Mutating a minibinder against a RelE/StbE family toxin

The target is a type II toxin-antitoxin system mRNA interferase toxin of the RelE/StbE family, from Leptolyngbyaceae.

Target sequence: MAYRVEFKTEALAEIERLSPTNQERVLRKIRWLGDHFEQLTPQALTGNLSGLFKLRIGDYRSLYSFNDETELITIHRIGHRSGIYL

Starting minibinder: MLEEVLRYIDEAFEIAARNPRMARLFLRFVSDLIRASKGGSRGIEEFFDERWRRFLRRFFRGGSSVSFDDASDALRARRLLRKAVRLLLRLR

The predicted pose of the binder on its target:
């Protein structure tokens, strides 16, 4: 069963700065996340990012949260692995 | 080259028209962009970026989130309009 996906404004702005090829790659992986979420073990973050989870997309990462009652994934951030946790 | 500009604009309109909320805000954005197109290359690129951010803020106002489909459509429409602007700059 698929989870719905939504984006915060910050995440959408971060995607806009990527090349068209990377935009498509990121969107494809995020759709995959929603389609397969029930079969996945979310990878939790700690510290000041507690409550968020990470998705690996090549050299990029997406930080997200989810709500099982509404079956909704919310994308909070998207960025290169070298800087997204800062 | 003008034919490509019009094709990109038409395609972006078709995308925006699939979402009534997006369509209203998009028409305002495009109207502003057309008026600004007389302002030269430096002005038009800065105007595009500023007005696109304003469009996004208005689209998200009211607490509603951007669905995957709406986000995908917005990114595609922006890319098409950016191509049109770049072609217009080459004509000058």
């Amino acid at each position: 069963m698929a989870y719905r996906v939504e984006f915060k404004t910050e995440a959408l702005a971060e995607i806009e700065r990527l090349s068209p090829t990377n935009q498509e790659r990121v969107l494809r992986k995020i759709r995959w996340l929603g389609d397969h979420f029930e079969q996945l073990t979310p990878q939790a973050l700690t510290g000041n990012l507690s409550g968020l989870f990470k998705l690996r997309i090549g050299d990029y990462r997406s930080l997200y949260s989810f709500n099982d009652e509404t079956e909704l994934i919310t994308i909070h951030r998207i960025g290169h692995r070298s800087g997204i946790y800062l | 080259m003008l034919e490509e500009v019009l094709r990109y604009i038409d395609e972006a309109f078709e995308i925006a028209a699939r979402n009534p909320r997006m369509a209203r805000l998009f028409l305002r954005f495009v109207s502003d962009l057309i008026r600004a197109s007389k302002g030269g290359s430096r002005g038009i690129e800065e105007f595009f970026d500023e007005r696109w951010r304003r469009f996004l803020r208005r689209f998200f106002r009211g607490g509603s989130s951007v669905s995957f489909d709406d986000a995908s459509d917005a990114l595609r429409a922006r890319r098409l309009l950016r191509k049109a602007v770049r072609l217009l700059l080459r004509l000058r």

Every structure and outcome here reflects a computed view of the interface, and none is a lab measurement.

Round 1. The predicted binding outlook for Ser65Thr is neutral. On the binder's strand, Ser65 hydrogen-bonds to target Glu6 and rests against it. Threonine keeps the hydroxyl and that bond, and with its extra methyl group also reaches target Phe7 and Lys8. Nearby, binder Ser64 gains a backbone hydrogen bond with target Thr9, while binder Phe60 loses contact with Thr9. These shifts may offset each other. The starting design remains the running best.

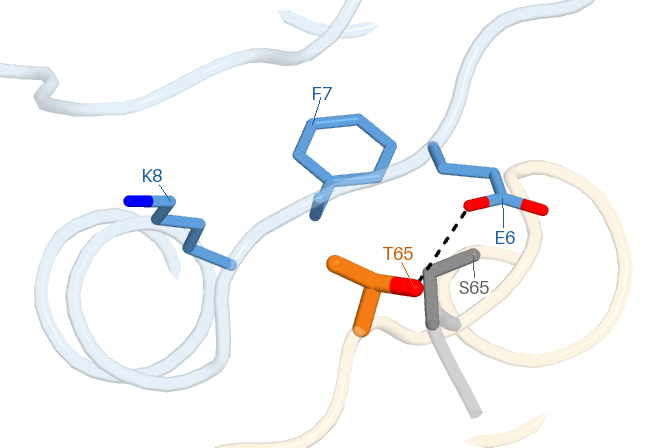
Ser65Thr beside target Glu6, Phe7 and Lys8, with the old side chain in gray, the new one in orange and target residues in blue. Each close-up shows one of several predicted models, with close polar atoms joined by dashes; a bond that most other predictions lack is treated as absent in the text.

Round 2. In the Ala23Gly variant, predicted recognition of the target improves over the running best. Position 23 lies in the binder's second helix, and neither residue makes lasting contact with the target, so the contacts do not explain the gain. Removing a methyl group might change how the binder's helices settle together. The mutation is carried forward.

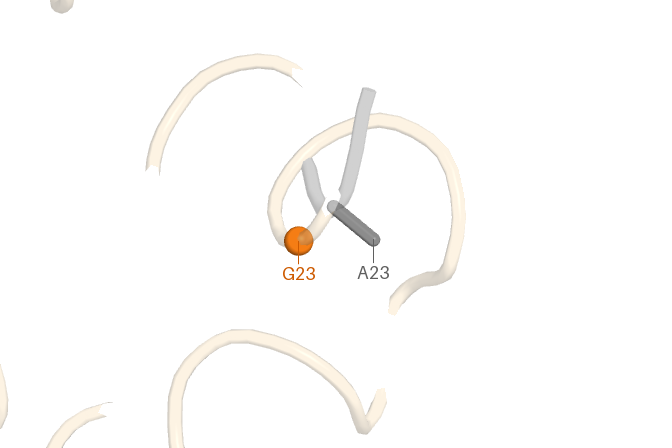
Ala23Gly, with no target residue near enough to be drawn.

Round 3. Binding-wise, the Arg24Glu + Phe60Leu + Ser64Asp variant is predicted to be improved. Binder Ser64, in a loop, only grazes the target, whereas aspartate forms a salt bridge with target Lys8 and a backbone hydrogen bond with Thr9. In the binder's third helix, Phe60 lies against target Lys8, Thr9 and Leu12, and the smaller leucine keeps only Thr9. Binder position 24 stays out of contact. The new charge pair is a plausible source of the gain, but no mutation is tested alone. All three join the running best.

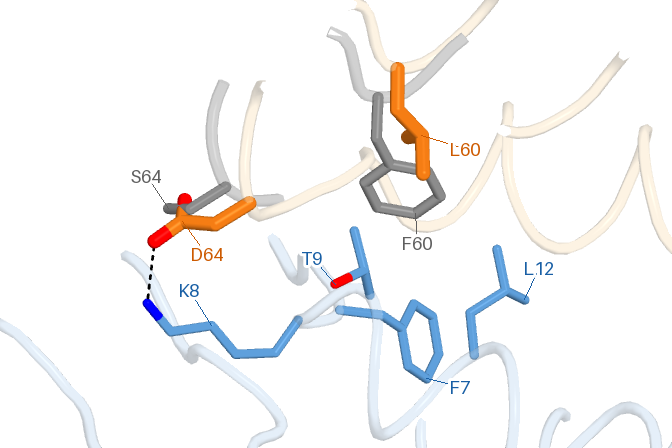
Phe60Leu + Ser64Asp with target Phe7, Lys8, Thr9 and Leu12.

Round 4. Ser67Asp enters as a predicted improvement on the running best. This strand residue of the binder skims target Val5, Glu6 and Phe7 as serine, and just Val5 and Glu6 as aspartate. No new bond accounts for the result, though a change in the binder's overall charge could play a part. Asp67 is kept.

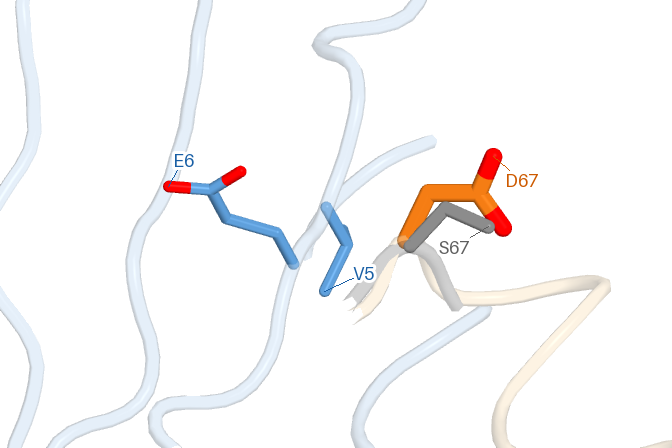
Ser67Asp next to target Val5 and Glu6.

Round 5. For Ser65Gly + Asp67Leu + Ala71Lys + Arg78Tyr, the predicted binding outlook is strongly negative. The variant cannot be placed reliably on the target, so only the old contacts offer clues. Glycine removes the hydroxyl that faces target Glu6 and tends to loosen strands. In the binder's fourth helix, lysine puts a long, charged chain where little Ala71 meets target Phe7. Either could hurt, and the mutations at the lightly engaged positions 67 and 78 cannot be cleared. The running best stands.

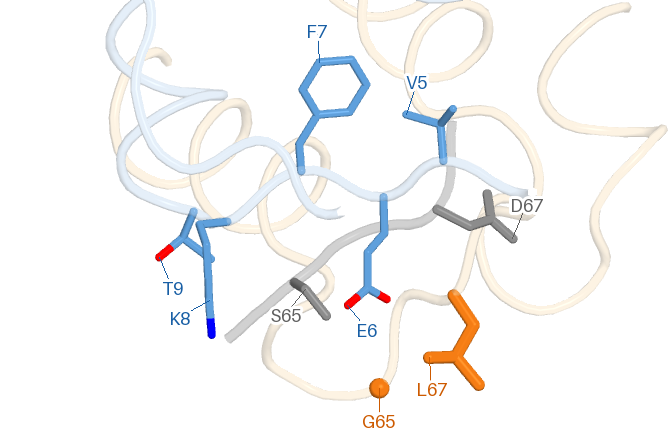
Ser65Gly + Asp67Leu, with the variant laid onto the earlier design's pose, along target Val5 through Thr9.

Round 6. In the Leu60Ile + Ser65Asn + Arg78Gln + Arg79Asn variant, modelled recognition of the target is far poorer than in the running best. Binder Ile60 nestles against target Thr9 and Leu12, Asn65 keeps the hydrogen bond to target Glu6, and Gln78 gains one to target Glu16. However, the salt bridges from binder Arg79 to target Glu24 and from binder Asp64 to target Lys8 disappear. So does the packing of binder Trp52 against target Glu16 and of binder Leu56 against target Leu12. Together the losses seem to outweigh the gains, and the set is dropped.

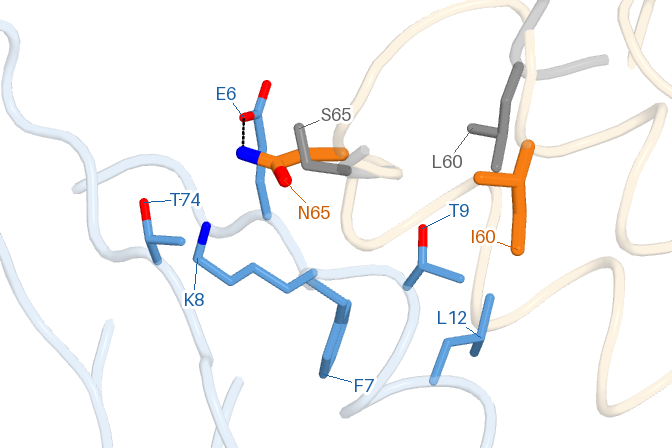
Ser65Asn + Leu60Ile among target residues including Glu6, Phe7, Lys8, Thr9 and Leu12.

Round 7. Binding-wise, the Leu56Gln variant is predicted to be severely impaired. Leu56, in the binder's third helix, makes a hydrophobic contact with target Leu12. Glutamine trades it for a hydrogen bond to target Glu16, and binder Asp64 picks up a backbone hydrogen bond to target Thr9. Since this mutation comes alone, it suggests that polar bonds are a poor substitute for nonpolar packing at this spot. Leu56 stays.

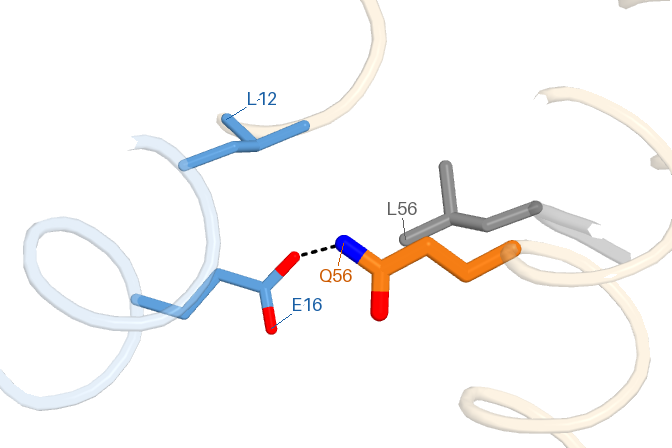
Leu56Gln with target Leu12 and Glu16.

Round 8. Ser65Ile + Asp67Arg + Phe68Lys comes in as a large predicted regression from the running best. Phe68, at the start of the binder's fourth helix, bonds through its backbone to target Val5 and sets its ring among Val5, Phe7, Leu27, Ile30 and Arg31. Lysine would bring a positive charge into that mostly greasy patch, beside an arginine. The other mutations remove a hydroxyl and reverse the charge introduced in round 4. No dependable complex emerges to separate these effects, and none of the mutations is kept.

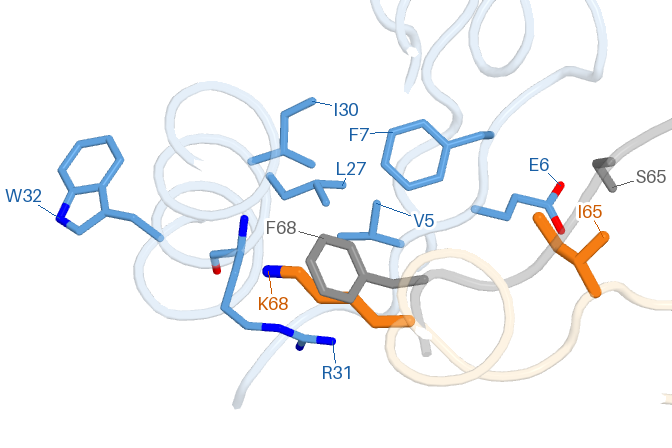
Phe68Lys + Ser65Ile, overlaid on the earlier design's pose, with target residues including Val5, Glu6, Phe7, Leu27, Ile30 and Arg31.

Round 9. The computed binding outlook for Trp52Lys + Ser65Phe + Phe68Met + Arg76Tyr is strongly negative. In the running best, Trp52 of the third helix hydrogen-bonds to target Glu16 and leans on it, while Arg76 of the fourth only brushes target Glu24. The variant gives up the aromatic rings at binder positions 52 and 68 and the hydroxyl at 65. Methionine is hydrophobic, but may fill a ring's space poorly. The binder's placement is too uncertain to check this, and the running best is unchanged.

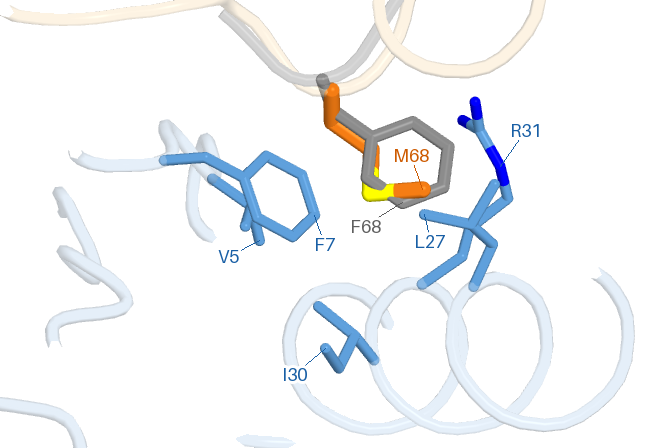
Phe68Met with target Val5, Phe7, Leu27, Ile30 and Arg31.

Round 10. In the Leu56Phe + Asp67Glu + Leu75Asp variant, expected recognition of the target is much poorer than in the running best. Binder Leu75 extends from the fourth helix to target Leu12, Ile15, Glu16 and Leu27. Aspartate would put a negative charge among hydrophobic side chains and next to another acid. That makes it a likely culprit, although the larger residues at binder positions 56 and 67 may contribute. The prediction settles on no convincing arrangement, and the set is discarded.

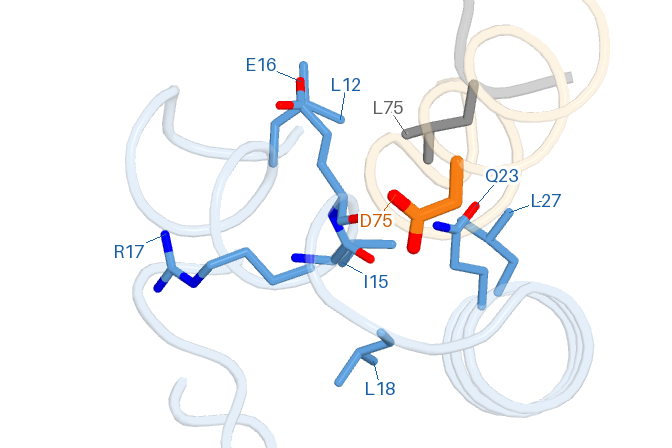
Leu75Asp, overlaid on the earlier design's pose, with target residues including Leu12, Ile15, Glu16 and Leu27.

Round 11. Binding-wise, the Arg78His variant is predicted to be impaired. Arg78, in the binder's fourth helix, makes glancing contact with target Glu16, and histidine holds no steady contact at all. Shorter and mostly uncharged, it probably forfeits some attraction to the glutamate. Arg78 is retained.

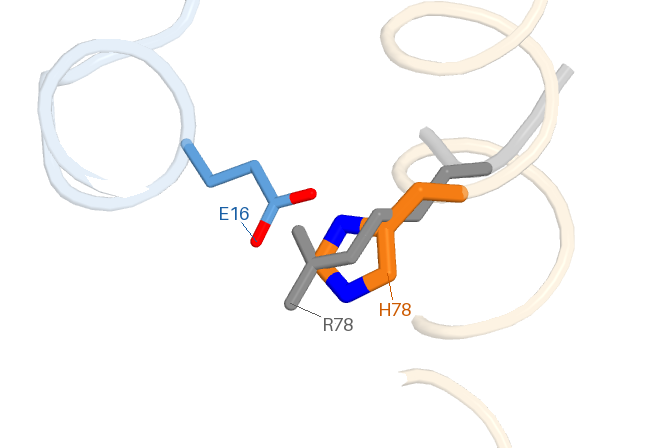
Arg78His near target Glu16.

Round 12. Ile9Val + Arg42Glu + Ser65Thr + Val66Met registers as a predicted improvement on the running best. On the binder's strand, Met66 preserves valine's backbone hydrogen bond with target Phe7, and its longer side chain reaches target Leu12. Thr65 again adds contact with target Phe7 and Lys8, and binder Arg78 now sits against target Glu16. Binder positions 9, in the first helix, and 42, in a loop, make no regular target contact. Ser65Thr was neutral on the starting design, so Met66 is an appealing explanation, though it is not isolated. All four are carried forward.

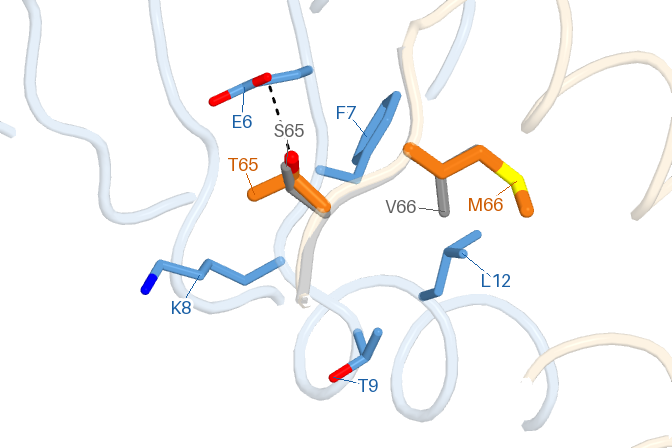
Ser65Thr + Val66Met with target Glu6, Phe7, Lys8, Thr9 and Leu12.

Round 13. For Arg79Gln, the predicted binding outlook is neutral. From the binder's fourth helix, glutamine keeps arginine's contact with target Pro20 and its hydrogen bond to Gln23, but loses the salt bridge with Glu24. That bridge appears dispensable here, which suggests its loss alone does not explain round 6. With no clear gain, the running best keeps Arg79.

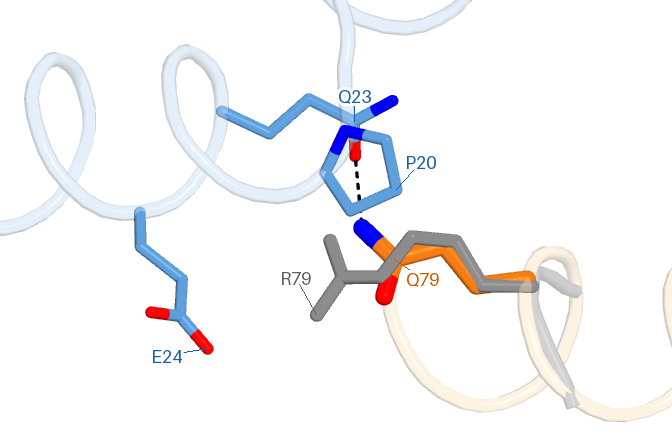
Arg79Gln with target Pro20, Gln23 and Glu24.

Round 14. In the Arg78His variant, now built on the round 12 design, predicted recognition of the target is far poorer than in the running best. Both side chains lie against target Glu16, so the contacts alone do not explain the drop. As in round 11, a long, positively charged side chain may suit this acidic neighbor better. The mutation is left behind.

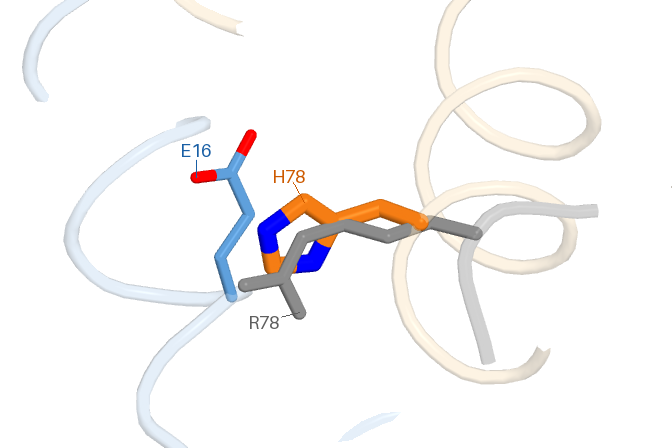
Arg78His alongside target Glu16.

Round 15. Leu60Ile + Ala71Arg + Arg78Gln marks a steep predicted regression from the running best, with no trustworthy placement on the target. Binder Leu60 only skims target Thr9, but Ala71 sits against target Phe7, where arginine may be too large and polar. Glutamine also removes the positive charge beside target Glu16. The variant in round 6 still docked with Ile60 and Gln78, so suspicion falls on position 71, as it partly did in round 5. Nothing is carried forward.

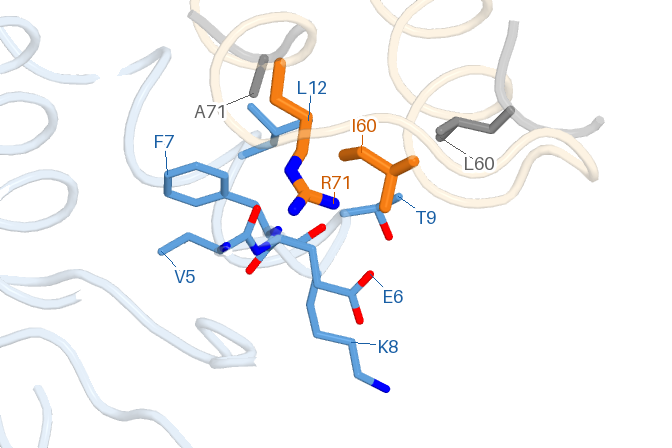
Ala71Arg + Leu60Ile, laid onto the earlier design's pose, with target Val5 through Thr9 and Leu12.

Round 16. Leu56Ile + Gly63Ser + Thr65Tyr + Leu75Arg enters as a large predicted regression from the running best. Arginine puts a charge where binder Leu75 meets target Leu12, Ile15 and Leu27, and tyrosine replaces the compact threonine bonded to target Glu6. Binder Leu56 and the loop residue Gly63 have only faint contacts beforehand, with target Glu16 and Thr9 respectively. The variant's position is unresolved, but together with round 10 the result suggests that position 75 tolerates neither charge. The running best holds.

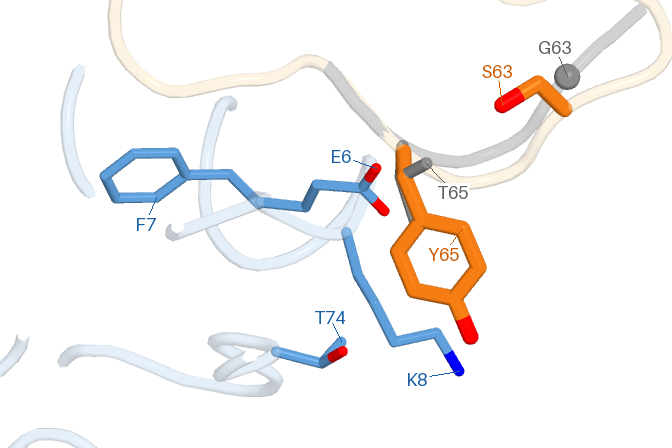
Thr65Tyr + Gly63Ser with target Glu6, Phe7, Lys8 and Thr74.

The overall best is the round 12 design, carrying Ile9Val + Ala23Gly + Arg24Glu + Arg42Glu + Phe60Leu + Ser64Asp + Ser65Thr + Val66Met + Ser67Asp. Its predicted binding is far better than the starting design's, and its interface is modelled with confidence.

Final sequence: MLEEVLRYVDEAFEIAARNPRMGELFLRFVSDLIRASKGGSEGIEEFFDERWRRFLRRFLRGGDTMDFDDASDALRARRLLRKAVRLLLRLR

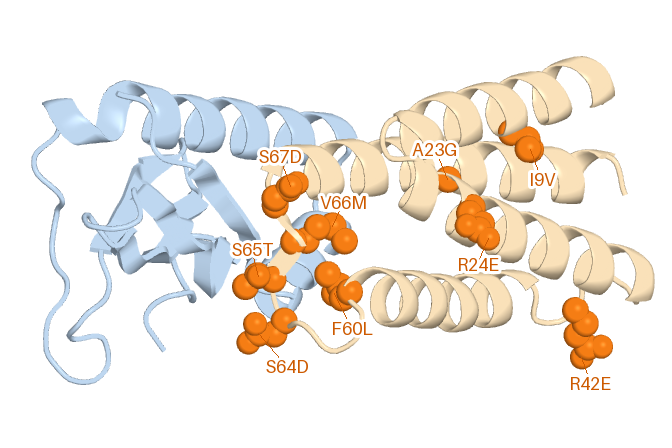
The whole final complex, with the target in pale blue, the binder in pale orange and side chains that differ from the start as orange spheres.

The predictions favor a binder that pairs with the target's strand and covers the hydrophobic surface beside it. Binder positions 64, 66 and 68 make backbone hydrogen bonds with target Thr9, Phe7 and Val5. Along this stretch, the best design has an acid at 64 for target Lys8, a small hydroxyl side chain at 65 for target Glu6, and a flexible nonpolar one at 66 for target Leu12. The binder's hydrophobic center is an aromatic Phe68, a small Ala71 and an aliphatic Leu75, with leucine also preferred to glutamine at 56.

Around that center, the predictions favor binder Trp52 and Arg78 facing target Glu16, while either arginine or glutamine at 79 serves target Pro20 and Gln23. Binder Gly23 and Asp67 help for reasons the contacts do not reveal. The clearest things to avoid are glutamine at 56 and histidine at 78, each tested alone. Charged residues at binder positions 68, 71 and 75 also look unfavorable, although that evidence comes entirely from combined mutations.